The target is a CopC domain-containing protein from Paludibacterium.

Target sequence (residues named without a prefix): MPRVPLRQLFGAILLLIAHQTVWAHAHPATMVPAANAAVAAPHEVQMRFTEQLEPALSSIEVSDAQGKKVAGSPSAVDSAAPDTMRRPLPTLATGRYTVKWVAVAKDGHRTHGSYTFNVQ

Starting antibody Fv (heavy chain H:, light chain L:, each numbered sequentially): VH: EVQLLQSGAELVRPGALVKLSCKASGFTDDNYEIHWVKQRPEQGLEWFGWILRRTGKTIYDPKFQGKASITADTSSNTAYLQLSSLTSEDTAVYYCAGGNGYDDSTFYWGQGTSVTVSS VL: DVLMTQTPLSLPVSLGDQASISCRSSQSLLDINGIDLLEWYLQKPGQSPKLLIYKASNRASGVPDRFSGSGSGTDFTLKISRVEAEDLGVYYCFQSIIIYLTFGGGTKLEIK

A model of the two together, with the target as the first chain:
Amino acid sequence: MPRVPLRQLFGAILLLIAHQTVWAHAHPATMVPAANAAVAAPHEVQMRFTEQLEPALSSIEVSDAQGKKVAGSPSAVDSAAPDTMRRPLPTLATGRYTVKWVAVAKDGHRTHGSYTFNVQ
Amino acid sequence: EVQLLQSGAELVRPGALVKLSCKASGFTDDNYEIHWVKQRPEQGLEWFGWILRRTGKTIYDPKFQGKASITADTSSNTAYLQLSSLTSEDTAVYYCAGGNGYDDSTFYWGQGTSVTVSS
Amino acid sequence: DVLMTQTPLSLPVSLGDQASISCRSSQSLLDINGIDLLEWYLQKPGQSPKLLIYKASNRASGVPDRFSGSGSGTDFTLKISRVEAEDLGVYYCFQSIIIYLTFGGGTKLEIK
């Protein structure tokens, strides 16, 4: 008979039950284009986050240097990689662009932020 | 400037259904949220749901599931709140409030719609 | 749910007094950026709520500097350094750290 009594098995179960849910906010892990990068006109903004996202509540918005929103299809969470969100872009003119994002994690925590990139 | 204009006061009977409107103007696109807040006479503010205009996604406080139905009409920039099976507990002012998720600090408030449920 | 508890429920004051209102949340309102997602609203009789303070301590545009917000995490305070007649009404704290938004129960500021 193993020296692990039934009490230790219940202890392991109780530890799993008592394990606190770690509240996790999604924040950007990678950005393409990267923050402050100077790049040729990209065809999309891609962001990978530290948590899986709620697709209906998470989004990316892009604006030009005058604050006018860039046209095109809305952003979407990648169904094959649900920590990743993509925003398709039209052909962009040379200039600075601001990316704004909203990320909602599966536990309902909501974060947002912004960064810029430049098109040469 | 963003403005939210709500429909007029309602006097209704118990068991009836009412549909309130909240017309938004001044948002630069459809990526904004409309929230609904209930305030019973001489009582506090109680948030109970919202709709994201772009996707139509709704979120409800569980206490209001089955009581409230939030919808939006994208062609008219109008959000709707439908309240069903009305009782005296539904007598309140109902506010809509709008904002976008990209900004830290701002709801724009409607003027409120008074709903009175009276037998 | 994030429970928001305000004290006191009623705050009678004389004009010119300092007023202090407390808000406690059942969980931290700090986001991943270290920003407290806590707002203060004033609702005057017959009016819609008006934003006073956002991010726990930032005054909204047009709000007089006699209003100040402080605190972090779970404990927050709104102070009015010298109460004026236009400050009377009900004050609410409000959290937006999760998608199920909540208000505090309200604090009525009234003249003795």

All structures and binding effects here are computed, not measured.

## Round 1

H:Tyr102, in CDR-H3, hydrogen-bonds to Ser59 and packs against Ser59, Glu61, Lys100, Trp101 and Val102. Is H:Tyr102→Lys affinity-enhancing, affinity-reducing or affinity-neutral?

Prediction: Strongly affinity-reducing.

No reliable pose emerges. Lysine probably cannot cover these strands as a flat ring does, and it brings positive charge near Lys100.

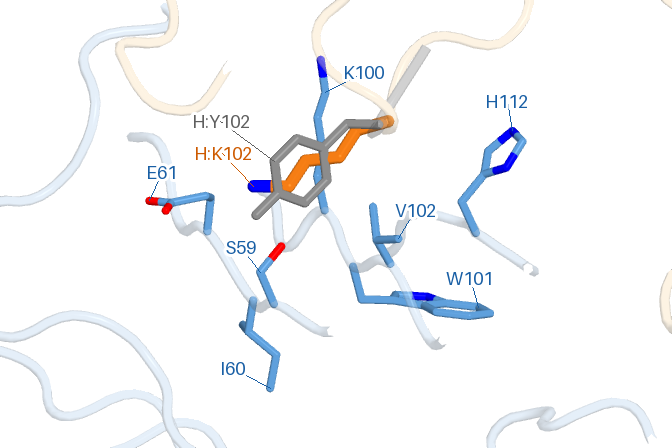
H:Tyr102→Lys beside Ser59, Glu61 and Lys100, with the old side chain gray, the new one orange and target residues blue. Each close-up shows one of several predicted models, with close polar atoms joined by dashes; a bond that most other predictions lack is treated as absent in the text.

## Round 2

L:Ile99, in CDR-L3, rests on Val104 and Gly108 and shares a backbone hydrogen bond with Gly108. What is L:Ile99→Asn likely to do to binding?

Prediction: Likely diminish it greatly.

The complex cannot be modelled with confidence. A polar amide presumably suits the greasy Val104 surface poorly.

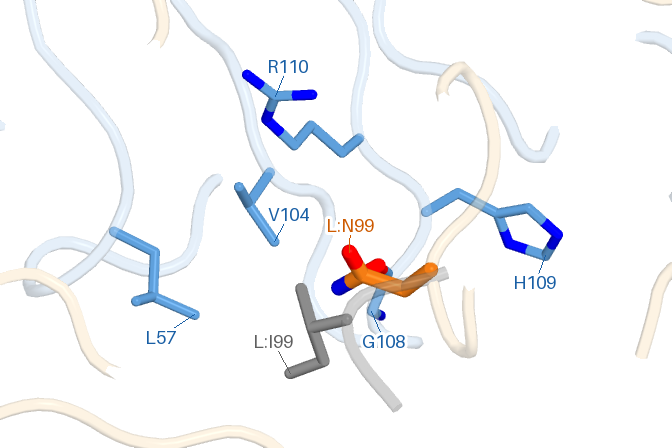
L:Ile99→Asn near Leu57, Val104 and Gly108.

## Round 3

Neighbouring L:Ile98 lies against Gly108 and His109. Which word describes the binding consequence of L:Ile98→Thr?

Prediction: Improvement.

Threonine keeps the His109 contact, while H:Asn31 gains a hydrogen bond to Ser59 and H:Leu52 meets Leu57. The smaller side chain may let the antibody settle closer. The mutation is carried forward.

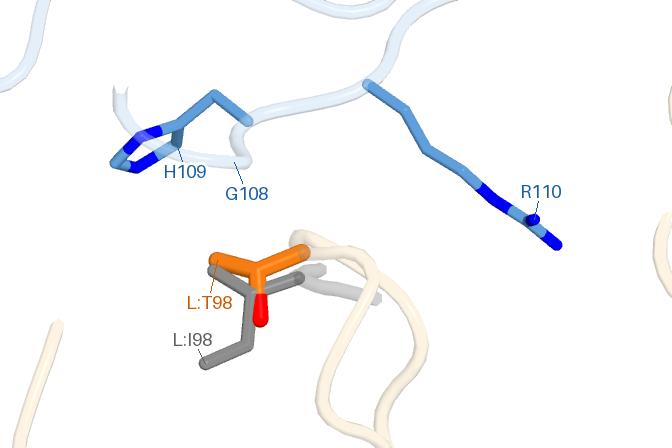
L:Ile98→Thr beside Gly108 and His109.

## Round 4

L:Asp31, in CDR-L1, only grazes His25 and Thr111. How does L:Asp31→Asn alter the interaction with the target?

Prediction: The interaction is diminished.

Asparagine makes the same faint contacts, so they do not explain the decline. The lost negative charge may matter.

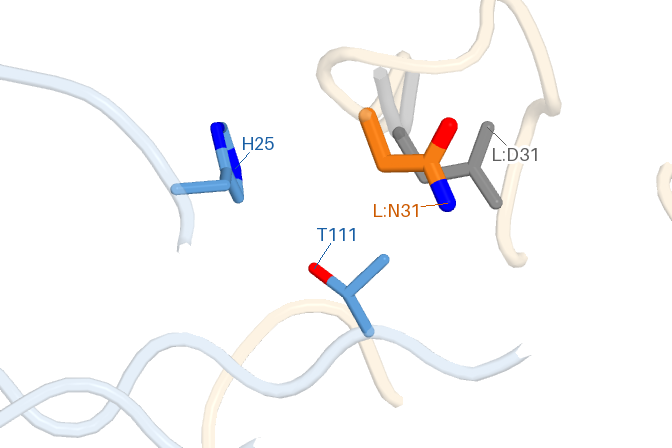
L:Asp31→Asn near His25 and Thr111.

## Round 5

H:Tyr102 bonds to Ser59 and now also covers Ile60, while L:Ser96 in CDR-L3 brushes Arg110. Does H:Tyr102→Phe/L:Ser96→Thr enhance, reduce or preserve affinity?

Prediction: Roughly affinity-neutral.

Phenylalanine keeps most of the packing without the hydrogen bond, L:Thr96 makes no lasting contact, and H:Thr28 loses its bond to Lys69. The ring appears to matter more than its hydroxyl. Neither mutation is kept.

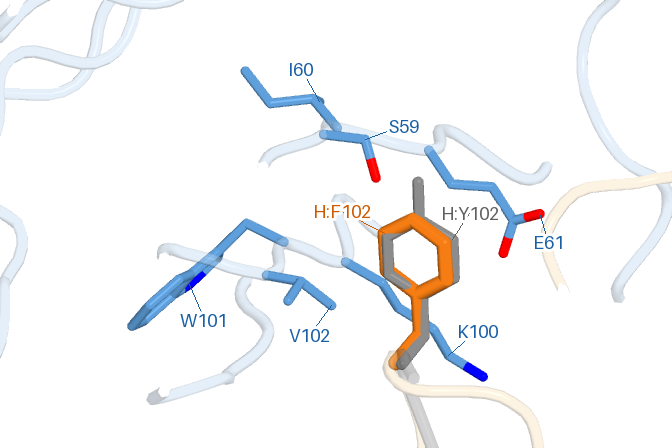
H:Tyr102→Phe among Ser59, Glu61, Lys100 and Val102.

## Round 6

H:Lys57, in CDR-H2, leans on Ala56 and Leu57. What would H:Lys57→Val do to binding?

Prediction: Likely almost nothing.

Valine touches the same pair, suggesting that nonpolar contact counts here more than charge. H:Asn31, H:Leu52 and H:Thr55 lose contacts at no evident cost. Lysine stays.

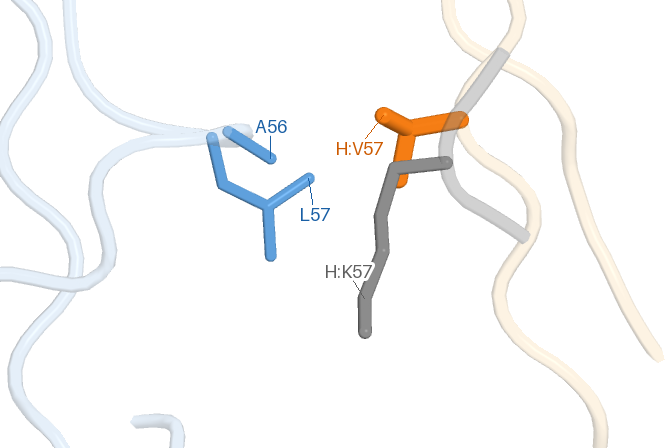
H:Lys57→Val against Ala56 and Leu57.

## Round 7

L:Ile32, in CDR-L1, touches His25 and His27, and L:Ile99 contacts Leu57, Val104 and Gly108. What follows for binding from L:Ile32→Thr/L:Ile99→Val?

Prediction: None, roughly.

Threonine retains only His25. Valine trades Leu57 for Arg110 but keeps Val104 and the Gly108 backbone bond, plausibly because, unlike asparagine, it is hydrophobic. The pair is dropped.

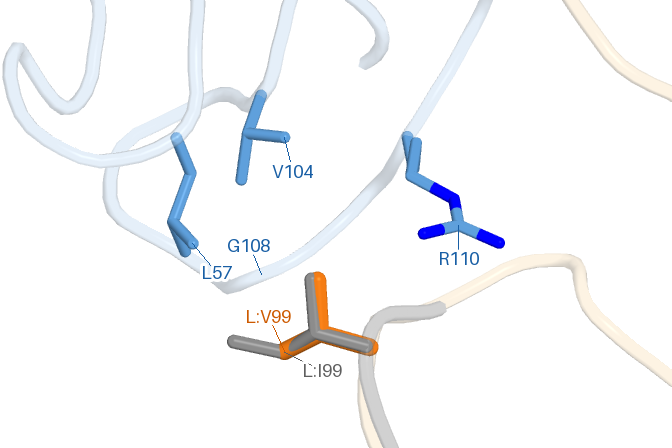
L:Ile99→Val near Val104, Gly108 and Arg110.

## Round 8

H:Gly99, in CDR-H3, has no stable target contact, and L:Ile32 still touches His25 and His27. How does H:Gly99→Arg/L:Ile32→Thr change the interaction?

Prediction: The interaction is enhanced.

Threonine again keeps only His25. Arginine lands near the like-charged Arg110, yet the backbones of H:Gly101 and H:Asp103 gain bonds to Arg110, and that of H:Tyr102 to His112. Bonds to Lys69 and Ser59 from CDR-H1 go, as does the H:Thr55 contact with Ala56.

A better-seated CDR-H3 may outweigh the repulsion, though neither mutation is tested alone. Both are carried forward.

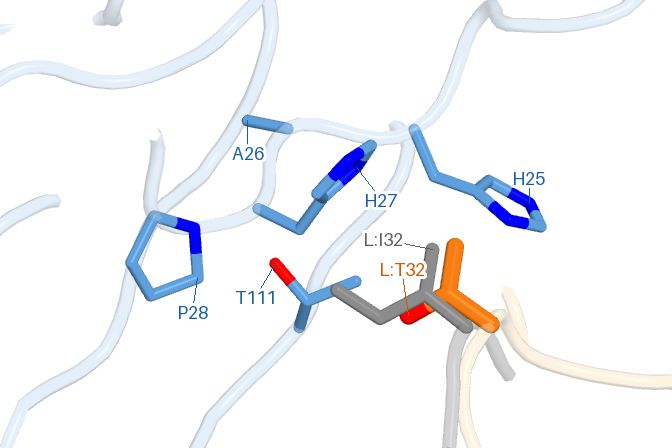
L:Ile32→Thr near His25, His27 and Pro28.

## Round 9

H:Tyr102 retains its packing and Ser59 bond, while L:Asp31 skims His25. Is H:Tyr102→Phe/L:Asp31→Asn enhancing, reducing or neutral for affinity?

Prediction: Affinity-reducing.

The ring still packs but loses the Ser59 bond, and asparagine still skims His25. L:Asn33 gains a bond to the His112 backbone, while the salt bridge from H:Asp29 to Lys69 breaks. L:Asp31→Asn is the likelier cause, having hurt on its own.

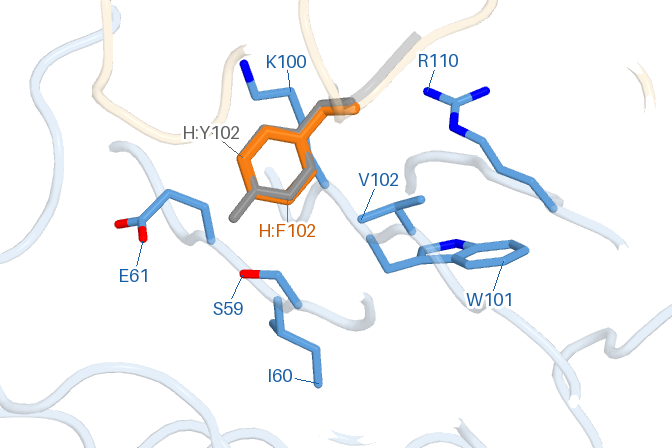
H:Tyr102→Phe near Ser59, Ile60 and Trp101.

## Round 10

H:Tyr102 spans the strands carrying Ser59 and Val102, and L:Ile97 in CDR-L3 pairs backbone to backbone with Arg110. What is H:Tyr102→Val/L:Ile97→Arg likely to do to binding?

Prediction: Likely diminish it sharply.

No dependable pose is found. Valine may be too small to replace the ring, and arginine may repel Arg110, but their effects cannot be separated.

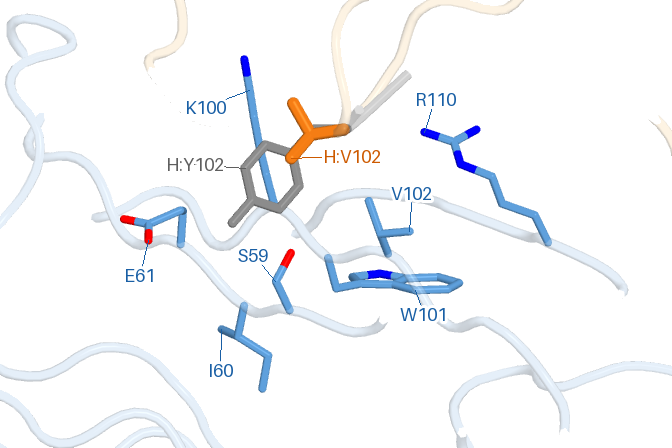
H:Tyr102→Val near Ser59, Glu61 and Val102.

## Round 11

H:Asp104, in CDR-H3, packs against His112 and bonds to it through its backbone. L:Ile97 holds its backbone bond to Arg110. Which word sums up the binding effect of H:Asp104→Leu/L:Ile97→His?

Prediction: Negligible.

Leucine lies against Arg110 and His112. Histidine bonds to His25 and touches His109, and L:Thr32 reaches Trp23. Both original bonds vanish, along with the CDR-H3 backbone bonds gained in round 8, so gains and losses may cancel. Neither mutation is retained.

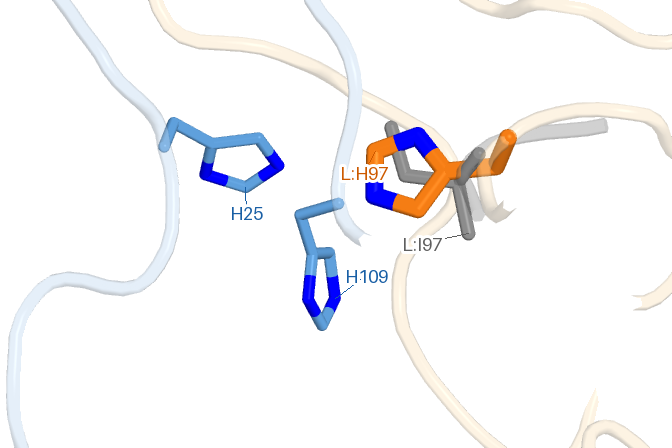
L:Ile97→His between His25 and His109.

## Round 12

H:Arg53, in CDR-H2, makes no persistent contact with the target. How does H:Arg53→Met alter the interaction?

Prediction: It leaves the interaction essentially unaltered.

Methionine is just as detached, which probably explains the result, although H:Asn31 regains its Ser59 bond. Arginine stays.

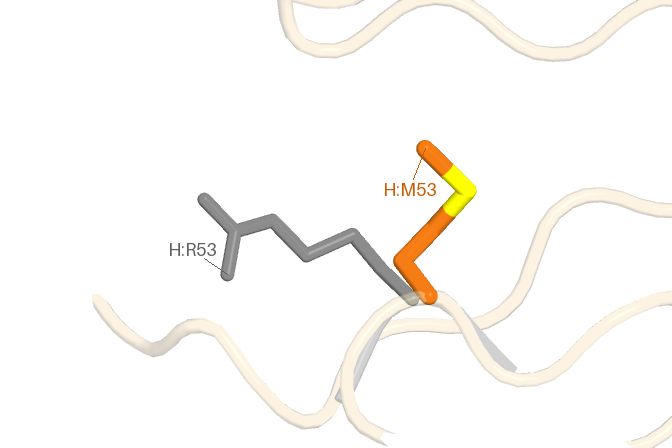
H:Arg53→Met, with no target residue close enough to draw.

## Round 13

H:Tyr102 offers the target both a ring and a hydroxyl, while L:Leu30 in CDR-L1 hardly reaches His25. Does H:Tyr102→Ser/L:Leu30→Val raise, lower or maintain affinity?

Prediction: Strongly affinity-reducing.

Serine only grazes Glu61, Lys100 and Val102, and valine remains marginal. L:Asn33 gains a bond to His112, but H:Asp104 loses its own, and the salt bridge from H:Glu33 to Arg110 disappears. The missing ring is the likeliest cause, though it is not the only change.

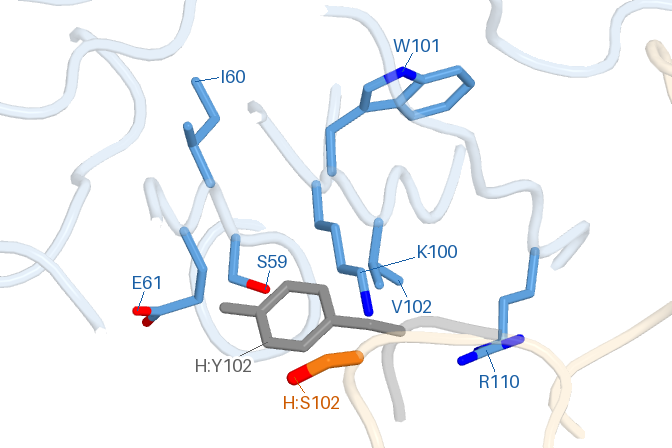
H:Tyr102→Ser near Glu61, Lys100 and Val102.

## Round 14

H:Asn100, in CDR-H3, lightly touches Arg110, and L:Thr32 rests on His25. What might H:Asn100→Gly/L:Thr32→Tyr do to binding?

Prediction: Likely enhance it.

Glycine still only brushes Arg110, whereas tyrosine leaves His25 for His27, Pro28 and Trp101. H:Asn31 bonds to Ser59, and H:Asp29 loses its salt bridge to Lys69. The new ring plausibly suits these cyclic side chains, but glycine may also help by relaxing the loop. Both mutations are kept.

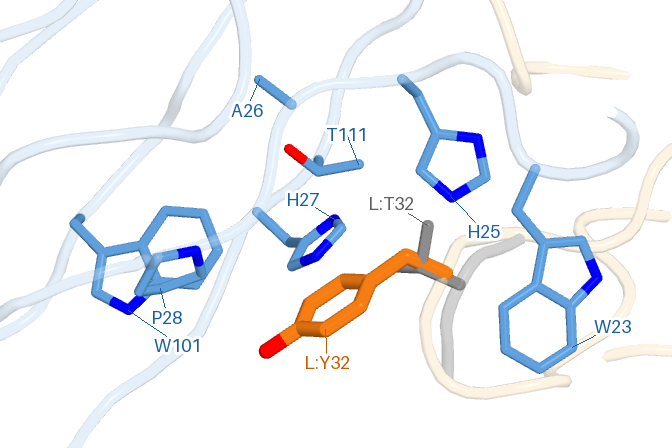
L:Thr32→Tyr beside His27, Pro28 and Trp101.

## What the predictions favor

The best design overall comes from round 14 and is predicted to bind far better than the start, with a confidently modelled interface. Its net mutations are H:Gly99→Arg/H:Asn100→Gly/L:Ile32→Tyr/L:Ile98→Thr.

Final sequence: VH: EVQLLQSGAELVRPGALVKLSCKASGFTDDNYEIHWVKQRPEQGLEWFGWILRRTGKTIYDPKFQGKASITADTSSNTAYLQLSSLTSEDTAVYYCAGRGGYDDSTFYWGQGTSVTVSS VL: DVLMTQTPLSLPVSLGDQASISCRSSQSLLDYNGIDLLEWYLQKPGQSPKLLIYKASNRASGVPDRFSGSGSGTDFTLKISRVEAEDLGVYYCFQSITIYLTFGGGTKLEIK

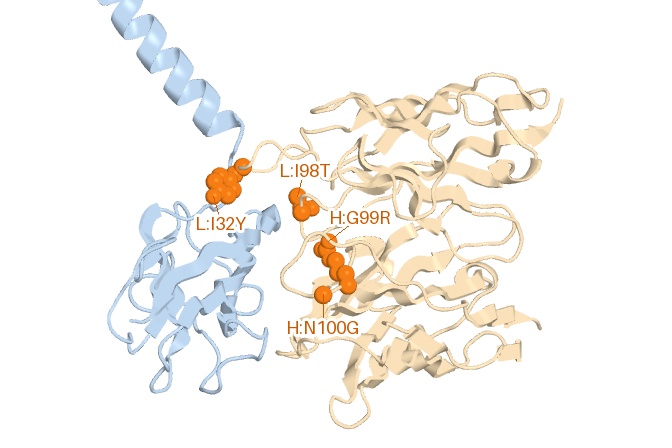
The whole final complex, with the target pale blue, the binder pale orange and the side chains that differ from the start as orange spheres.

The predictions favor an aromatic ring at H:102, covering Ser59 to Glu61 and Lys100 to Val102, and a branched hydrophobic residue at L:99 against Val104. Threonine is preferred to isoleucine at L:98, beside His109. Tyrosine at L:32 appears to suit His27, Pro28 and Trp101, though it is tested only with H:Gly100.

Around these positions, H:Trp50, H:Leu52, H:Lys57 and H:Ile59 supply nonpolar contact with Leu57, and CDR-L3 bonds backbone to backbone with Gly108 and Arg110. H:Glu33 forms a salt bridge with Arg110, and the design tolerates H:Arg99 nearby.

The models argue against small or charged replacements for H:Tyr102, and against asparagine at L:99 or L:31.